Substitutions in a minibinder against pyrimidine (deoxy)nucleoside triphosphate pyrophosphohydrolase

The binder covers a surface of short helical stretches, loops and neighbouring strands on pyrimidine (deoxy)nucleoside triphosphate pyrophosphohydrolase from Enterobacterales. It has 64 residues and meets the target with two helices joined by a loop. All structures and outcomes here are computed predictions, untested by experiment.

Target sequence: MIDVVAAIIEQNGKILLAQRDSCRDQAGLWEFPGGKVEAGESQPQALIRELTEELNIEASVTRYIATNQWHSDKQTIRLHAWLIESFSGELALHCHSAIVWLAPEEAYRYPLAPADIPLLDAFIAQKQ

Starting binder: QPPLSRAERRAAYRRLRRLRDRILARYRRELAELVRAGMMTPRQAESMYRQVEEYYEEILARYQ

Backbone model:
């Protein structure tokens, strides 16, 4: 079982999606940026580290959104989404081929990684 | 939040089913574009589609 964190980064009513590059599993799909939680890290700590590594930003974690459990024949992945409403630094794409900022409902128009769709659903439900 | 009436549950089910159908149709088109672009195989696209389909199937079951 693996714990993975994902960032829903919201600015001015829009959220960030990032496209997985050609060297990764599920290349071409869009995702909320993040990565595995390492030994000795909290989920916010892991997320802050991953966003520095992948996007060159220093993020402030706002709150927890939801967890989606994803089962395969080999292992269970627990994907934990956290809201980020502020960050500093200049966005740079170290691990992704593209990004977009879009209204949350518009995110369904992109081919999202399957595991991220429940996280988007949860975020949108919470905005009501 | 008050519990949904039987009629409210049926209406919610129908709305969610229509939403699922729109999302899945769009998703299949986008996956097809990735296959045409050589970014994934048809087999990979079918696997991604099934995963999303199964997710919405599970949600809809909660309104039975």
């Amino acid at each position: 079982m693996i714990d993975v964190v994902a960032a829903i980064i919201e600015q001015n009513g829009k959220i960030l999606l990032a496209q997985r590059d050609s060297c990764r599993d599920q290349a071409g799909l869009w995702e909320f940026p993040g990565g595995k939680v390492e030994a000795g890290e909290s989920q916010p700590q892991a997320l802050i580290r991953e966003l520095t590594e992948e996007l060159n930003i220093e993020a402030s974690v706002t709150r927890y959104i939801a967890t989606n459990q994803w089962h395969s024949d080999k292992q269970t992945i627990r994907l934990h989404a956290w809201l980020i409403e502020s960050f500093s630094g200049e966005l740079a794409l170290h691990c992704h081929s593209a990004i977009v900022w879009l209204a949350p409902e518009e995110a369904y128009r992109y081919p999202l990684a399957p595991a991220d769709i429940p996280l988007l659903d949860a975020f949108i439900a919470q905005k009501q | 939040q008050p519990p949904l009436s039987r009629a409210e549950r049926r209406a919610a089910y129908r709305r969610l089913r229509r939403l699922r159908d729109r999302i899945l149709a769009r998703y299949r088109r986008e996956l097809a574009e990735l296959v045409r672009a050589g970014m994934m195989t048809p087999r990979q696209a079918e696997s991604m589609y099934r995963q999303v389909e199964e997710y919405y199937e599970e949600i809809l079951a909660r309104y039975q």

Each trial is compared with the reference, the best design so far. Substitutions are always in the binder, and target residues are marked as such.

What does E30Q do in the first helix, where E30 rests against target P111? Predicted binding is greatly reduced, and no reliable pose emerges. Glutamine keeps the size and removes the charge, but the proline contact does not explain the loss.

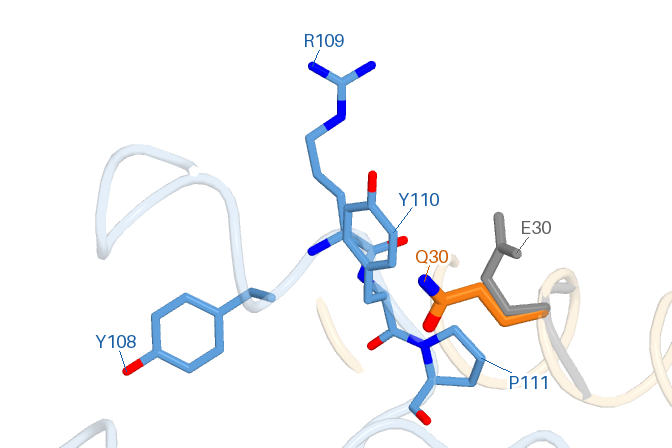
E30Q with target Y108, R109, Y110 and P111, showing the old side chain in gray, the new in orange and target residues in blue. The close-ups each come from a single predicted structure, whose polar contacts are dashed; some don't hold up in repeat predictions, and the text doesn't count them.

How does Y56R fare in the second helix, where Y56 touches target I117 and hydrogen-bonds to target D121? It is expected to hurt badly, leaving the binder's placement uncertain. Arginine could pair with aspartate, but probably cannot replace the ring's packing.

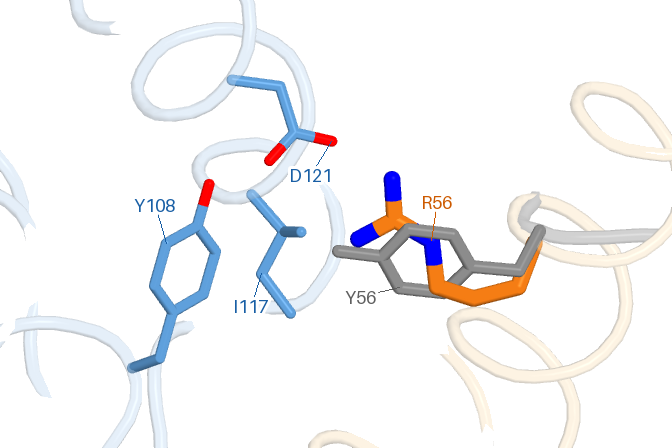
Y56R with target Y108, I117 and D121.

What follows from M48Q, at a second-helix methionine lying against target Q26, L29 and P114? It is predicted to be strongly deleterious, with no dependable pose. A polar amide likely suits the nonpolar leucine and proline poorly.

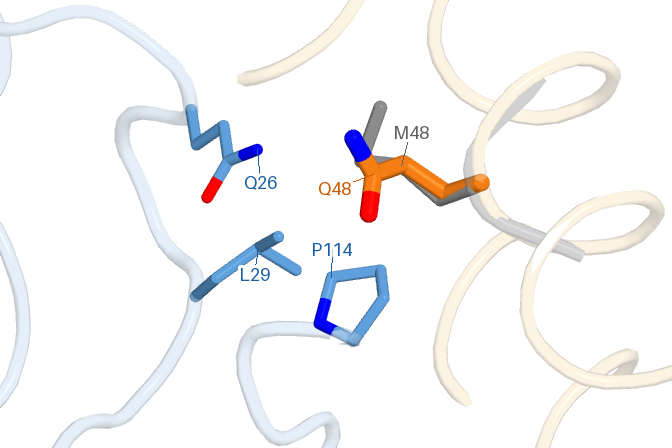
M48Q with target Q26, L29 and P114.

What about E30Q+L31F+M40D+Y55A? E30 meets target P111, while L31 grazes target L29 and the loop's M40 rests on it. Y55, in the second helix, covers target I117, P118 and D121, hydrogen-bonding to the last. Predicted binding is sharply reduced, and the pose is unresolved. Losing a ring and putting charge beside a leucine may both contribute.

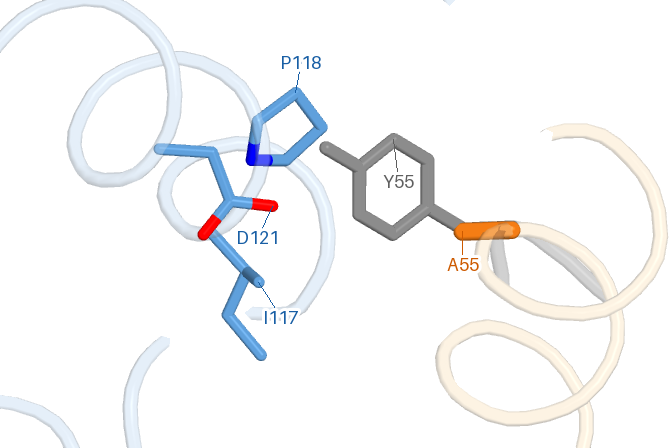
Y55A with target I117, P118 and D121.

How does Y55L alone fare, replacing that same tyrosine over target I117, P118 and D121? It is expected to hurt greatly, and the binder has no clear placement. Leucine is hydrophobic, but may lack the reach and flat surface this position uses.

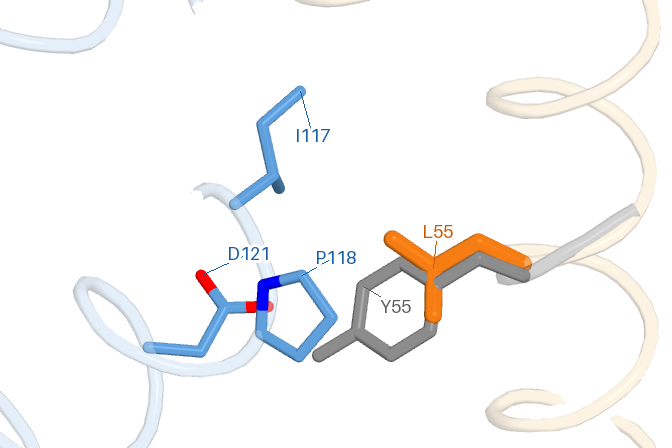
Y55L with target I117, P118 and D121.

What happens with Y56G, at the tyrosine contacting target I117 and D121? The predicted effect is severely deleterious, with no trustworthy pose. Glycine offers neither the ring nor its hydroxyl, and may also loosen the helix.

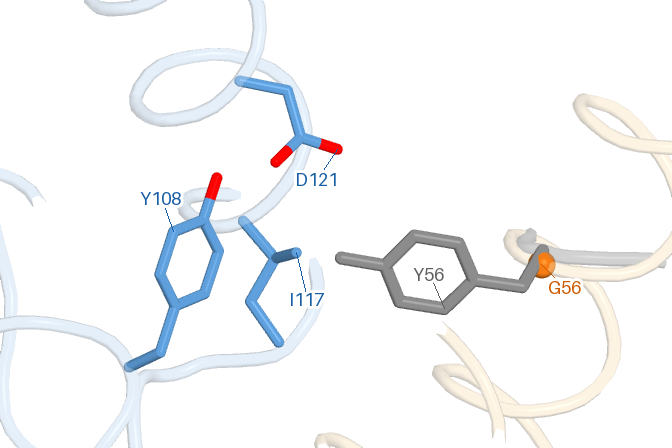
Y56G with target Y108, I117 and D121.

What does L19H do at a first-helix position with no consistent target contact? Predicted binding is greatly improved, and this variant becomes the reference. H19 lies against target Y108 and hydrogen-bonds to target D121, so its polar ring probably helps by extending the interface. Elsewhere, Y27 gains target I117 and E30 gains target R109. Meanwhile L34 leaves target G28, Y55 leaves target I117, and Q51 loses its hydrogen bond to target W70.

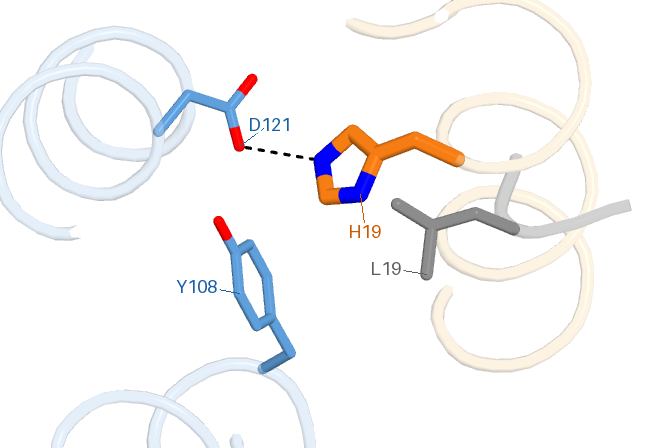
L19H with target Y108 and D121.

How does H19L+Q51M+Y55R+Y56F compare? H19, Y55 and Y56 each hydrogen-bond to target D121, while Q51 sits against target W70 and P114. The set is predicted to be highly deleterious and gives no reliable pose. Disrupting the bonds around the aspartate is a plausible cause, though no substitution can be singled out.

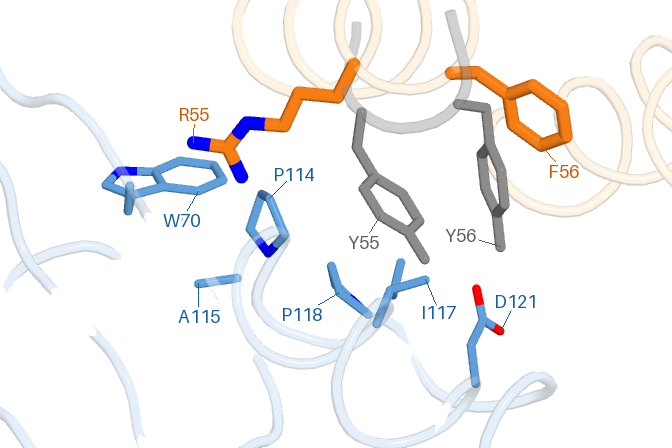
Y55R+Y56F with target W70, P114, I117, P118 and D121.

What comes of V52S, where a second-helix valine nestles against target P114 and I117? Predicted binding is much reduced, and placement becomes uncertain. Small, polar serine probably leaves this hydrophobic patch poorly covered.

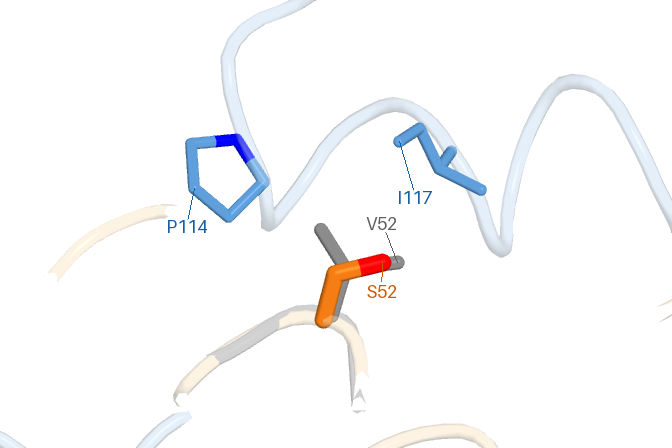
V52S with target P114 and I117.

And Y27F+M48S+Q51Y+V52Y? Y27, in the first helix, touches target P111 and I117 and hydrogen-bonds to the backbone of target L112. The other three surround target P114. The combination is expected to hurt severely, with no convincing pose. The missing hydroxyl at 27, lost packing at 48 and crowding by new rings are all possible causes.

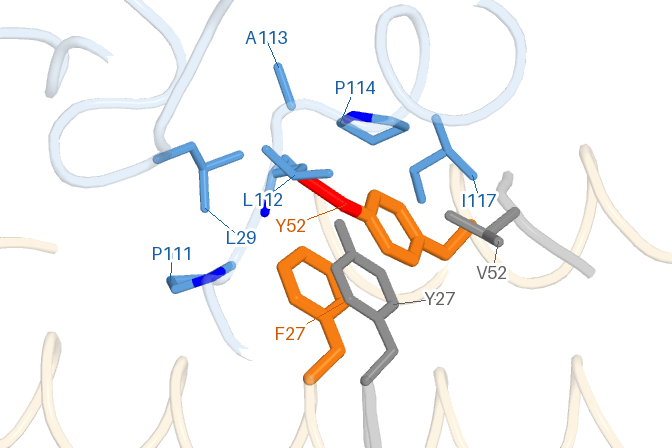
Y27F+V52Y with target L29, P111, L112, P114 and I117.

What is the effect of H19R+I23E+Y27I+Y55F? H19 and I23 lean on target Y108, Y27 bonds to the backbone of target L112, and H19 and Y55 bond to target D121. Predicted binding is reduced steeply, leaving the pose in doubt. Both tyrosine hydroxyls go and a charge enters a nonpolar contact, any of which could matter.

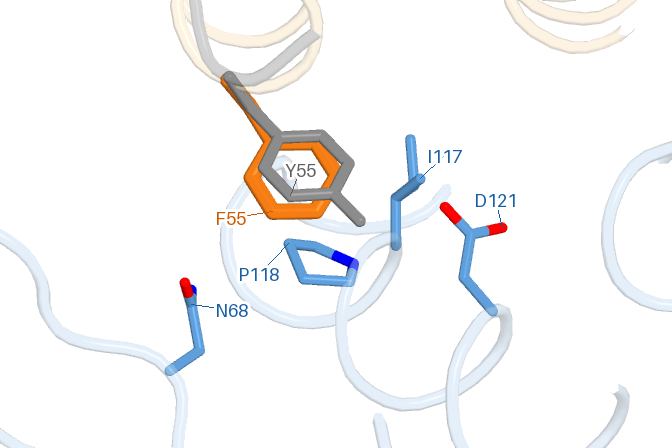
Y55F with target N68, I117, P118 and D121.

How does V52N fare at the valine facing target P114 and I117? It is predicted to be strongly deleterious, without a settled pose. Asparagine is nearer valine's size than serine is, which suggests that nonpolar character matters here.

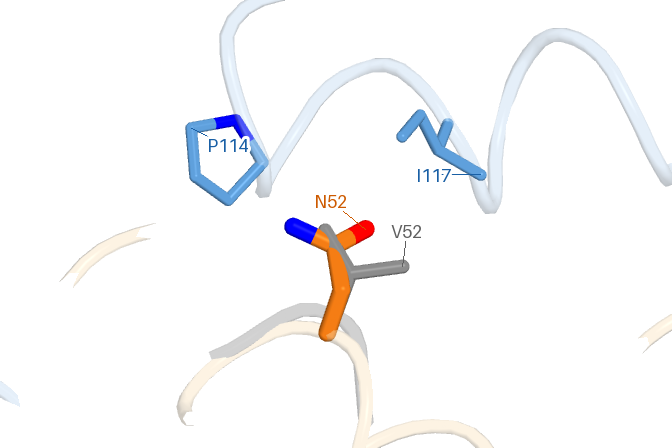
V52N with target P114 and I117.

What does E30W+M39S+M48L+Y55L bring? E30 lies along target R109, Y110 and P111, here bonding to the backbone of target Y110, and the loop's M39 brushes target Q19. M48 meets target Q26, L29 and P114, and Y55 meets target P118 and D121. Together the substitutions are expected to hurt greatly. The binder adopts a different pose, with W30 against target Q19, S22, A27 and G28, L55 on target P114, and no lasting contacts from S39 or L48. The original fit is probably disrupted, and Y55L has already proved costly alone in the starting design.

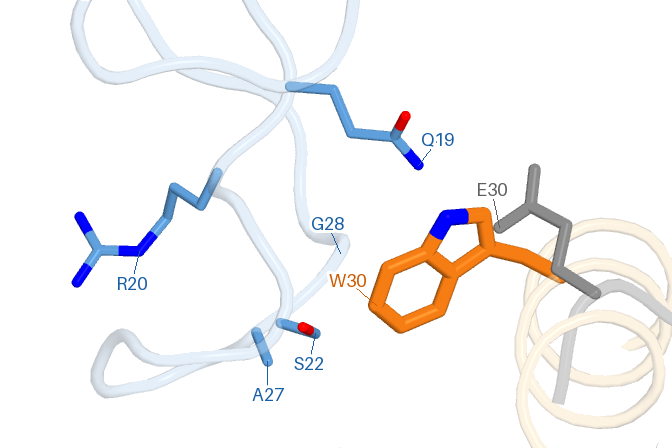
E30W with target Q19, R20, S22, A27 and G28.

What happens with M48I, at the methionine against target Q26, L29 and P114? It is predicted to be beneficial and joins L19H in the reference. Isoleucine touches the same residues, perhaps covering them with a less flexible hydrophobic side chain. R26 gains a hydrogen bond to the backbone of target R109, L34 moves from target P111 to G28, and M39 reaches target S22. H19 loses its bond to target D121, so the contacts give no simple explanation.

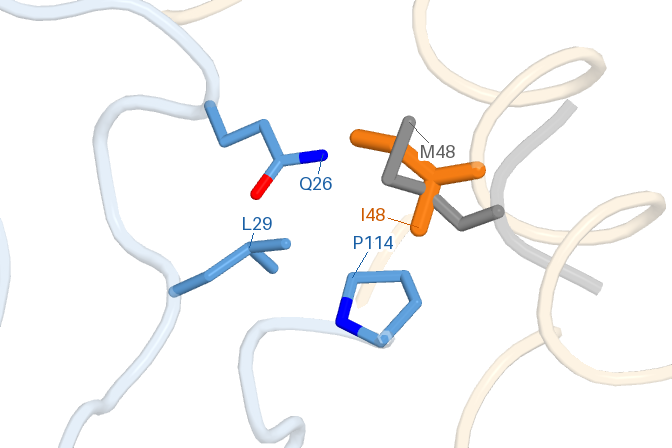
M48I with target Q26, L29 and P114.

How does E30Q+M40I+I48M+I59V compare? E30 touches target P111, and I48 covers target Q26, L29 and P114. M40 only skims target A27, as I59 in the second helix does target D121. Predicted binding is improved, and this becomes the reference. In a shifted pose, Q30 keeps target P111 and hydrogen-bonds to the backbone of target Y108 and R109, while H19 regains its bond to target D121. M48 keeps the same partners, I40 grazes target A27 and L29, and V59 makes no steady contact.

Unlike charged glutamate, glutamine can donate hydrogen bonds, which may suit this stretch of backbone. Yet E30Q alone is predicted to hurt the starting design, and I48M undoes a favorable substitution, so the gain belongs to the set in this background.

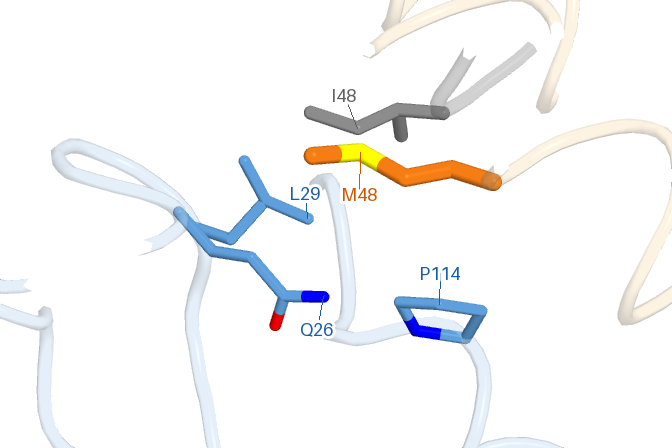
I48M with target Q26, L29 and P114.

What does Y55E do, now that Y55 rests on target P118? It is expected to hurt badly, and no dependable pose remains. Glutamate removes the ring from the proline and may be repelled by nearby target D121.

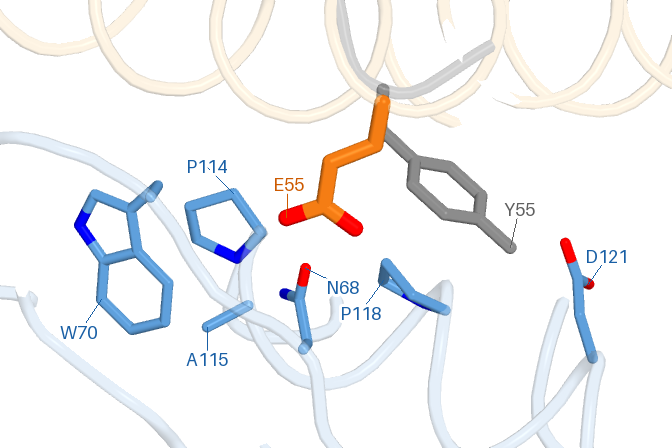
Y55E with target N68, W70, P114, P118 and D121.

The best design overall carries L19H+E30Q+M40I+I59V. Its interface is modelled with confidence, and its predicted binding is greatly improved over the start.

Final binder: QPPLSRAERRAAYRRLRRHRDRILARYRRQLAELVRAGMITPRQAESMYRQVEEYYEEVLARYQ

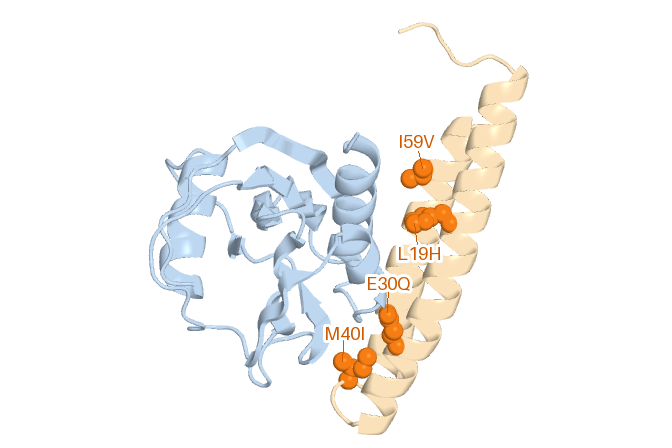
The final complex, with the target pale blue, the binder pale orange and side chains that differ from the start as orange spheres.

On the binder's first helix, the predictions favor histidine at 19, reaching target Y108 and D121. The best design also keeps I23 against target Y108 and I117, and Y27 bonded to the backbone of target L112, though neither is varied alone. Glutamine at 30 is favored only in company with other substitutions.

On the second helix, they favor methionine or isoleucine at 48 and valine at 52, covering the nonpolar patch of target L29, P114 and I117. Tyrosine is preferred at 55, over target P118, and at 56, against target I117 and D121. They argue against polar side chains at 48 or 52, and against trading either of these tyrosines for a small, aliphatic or charged residue.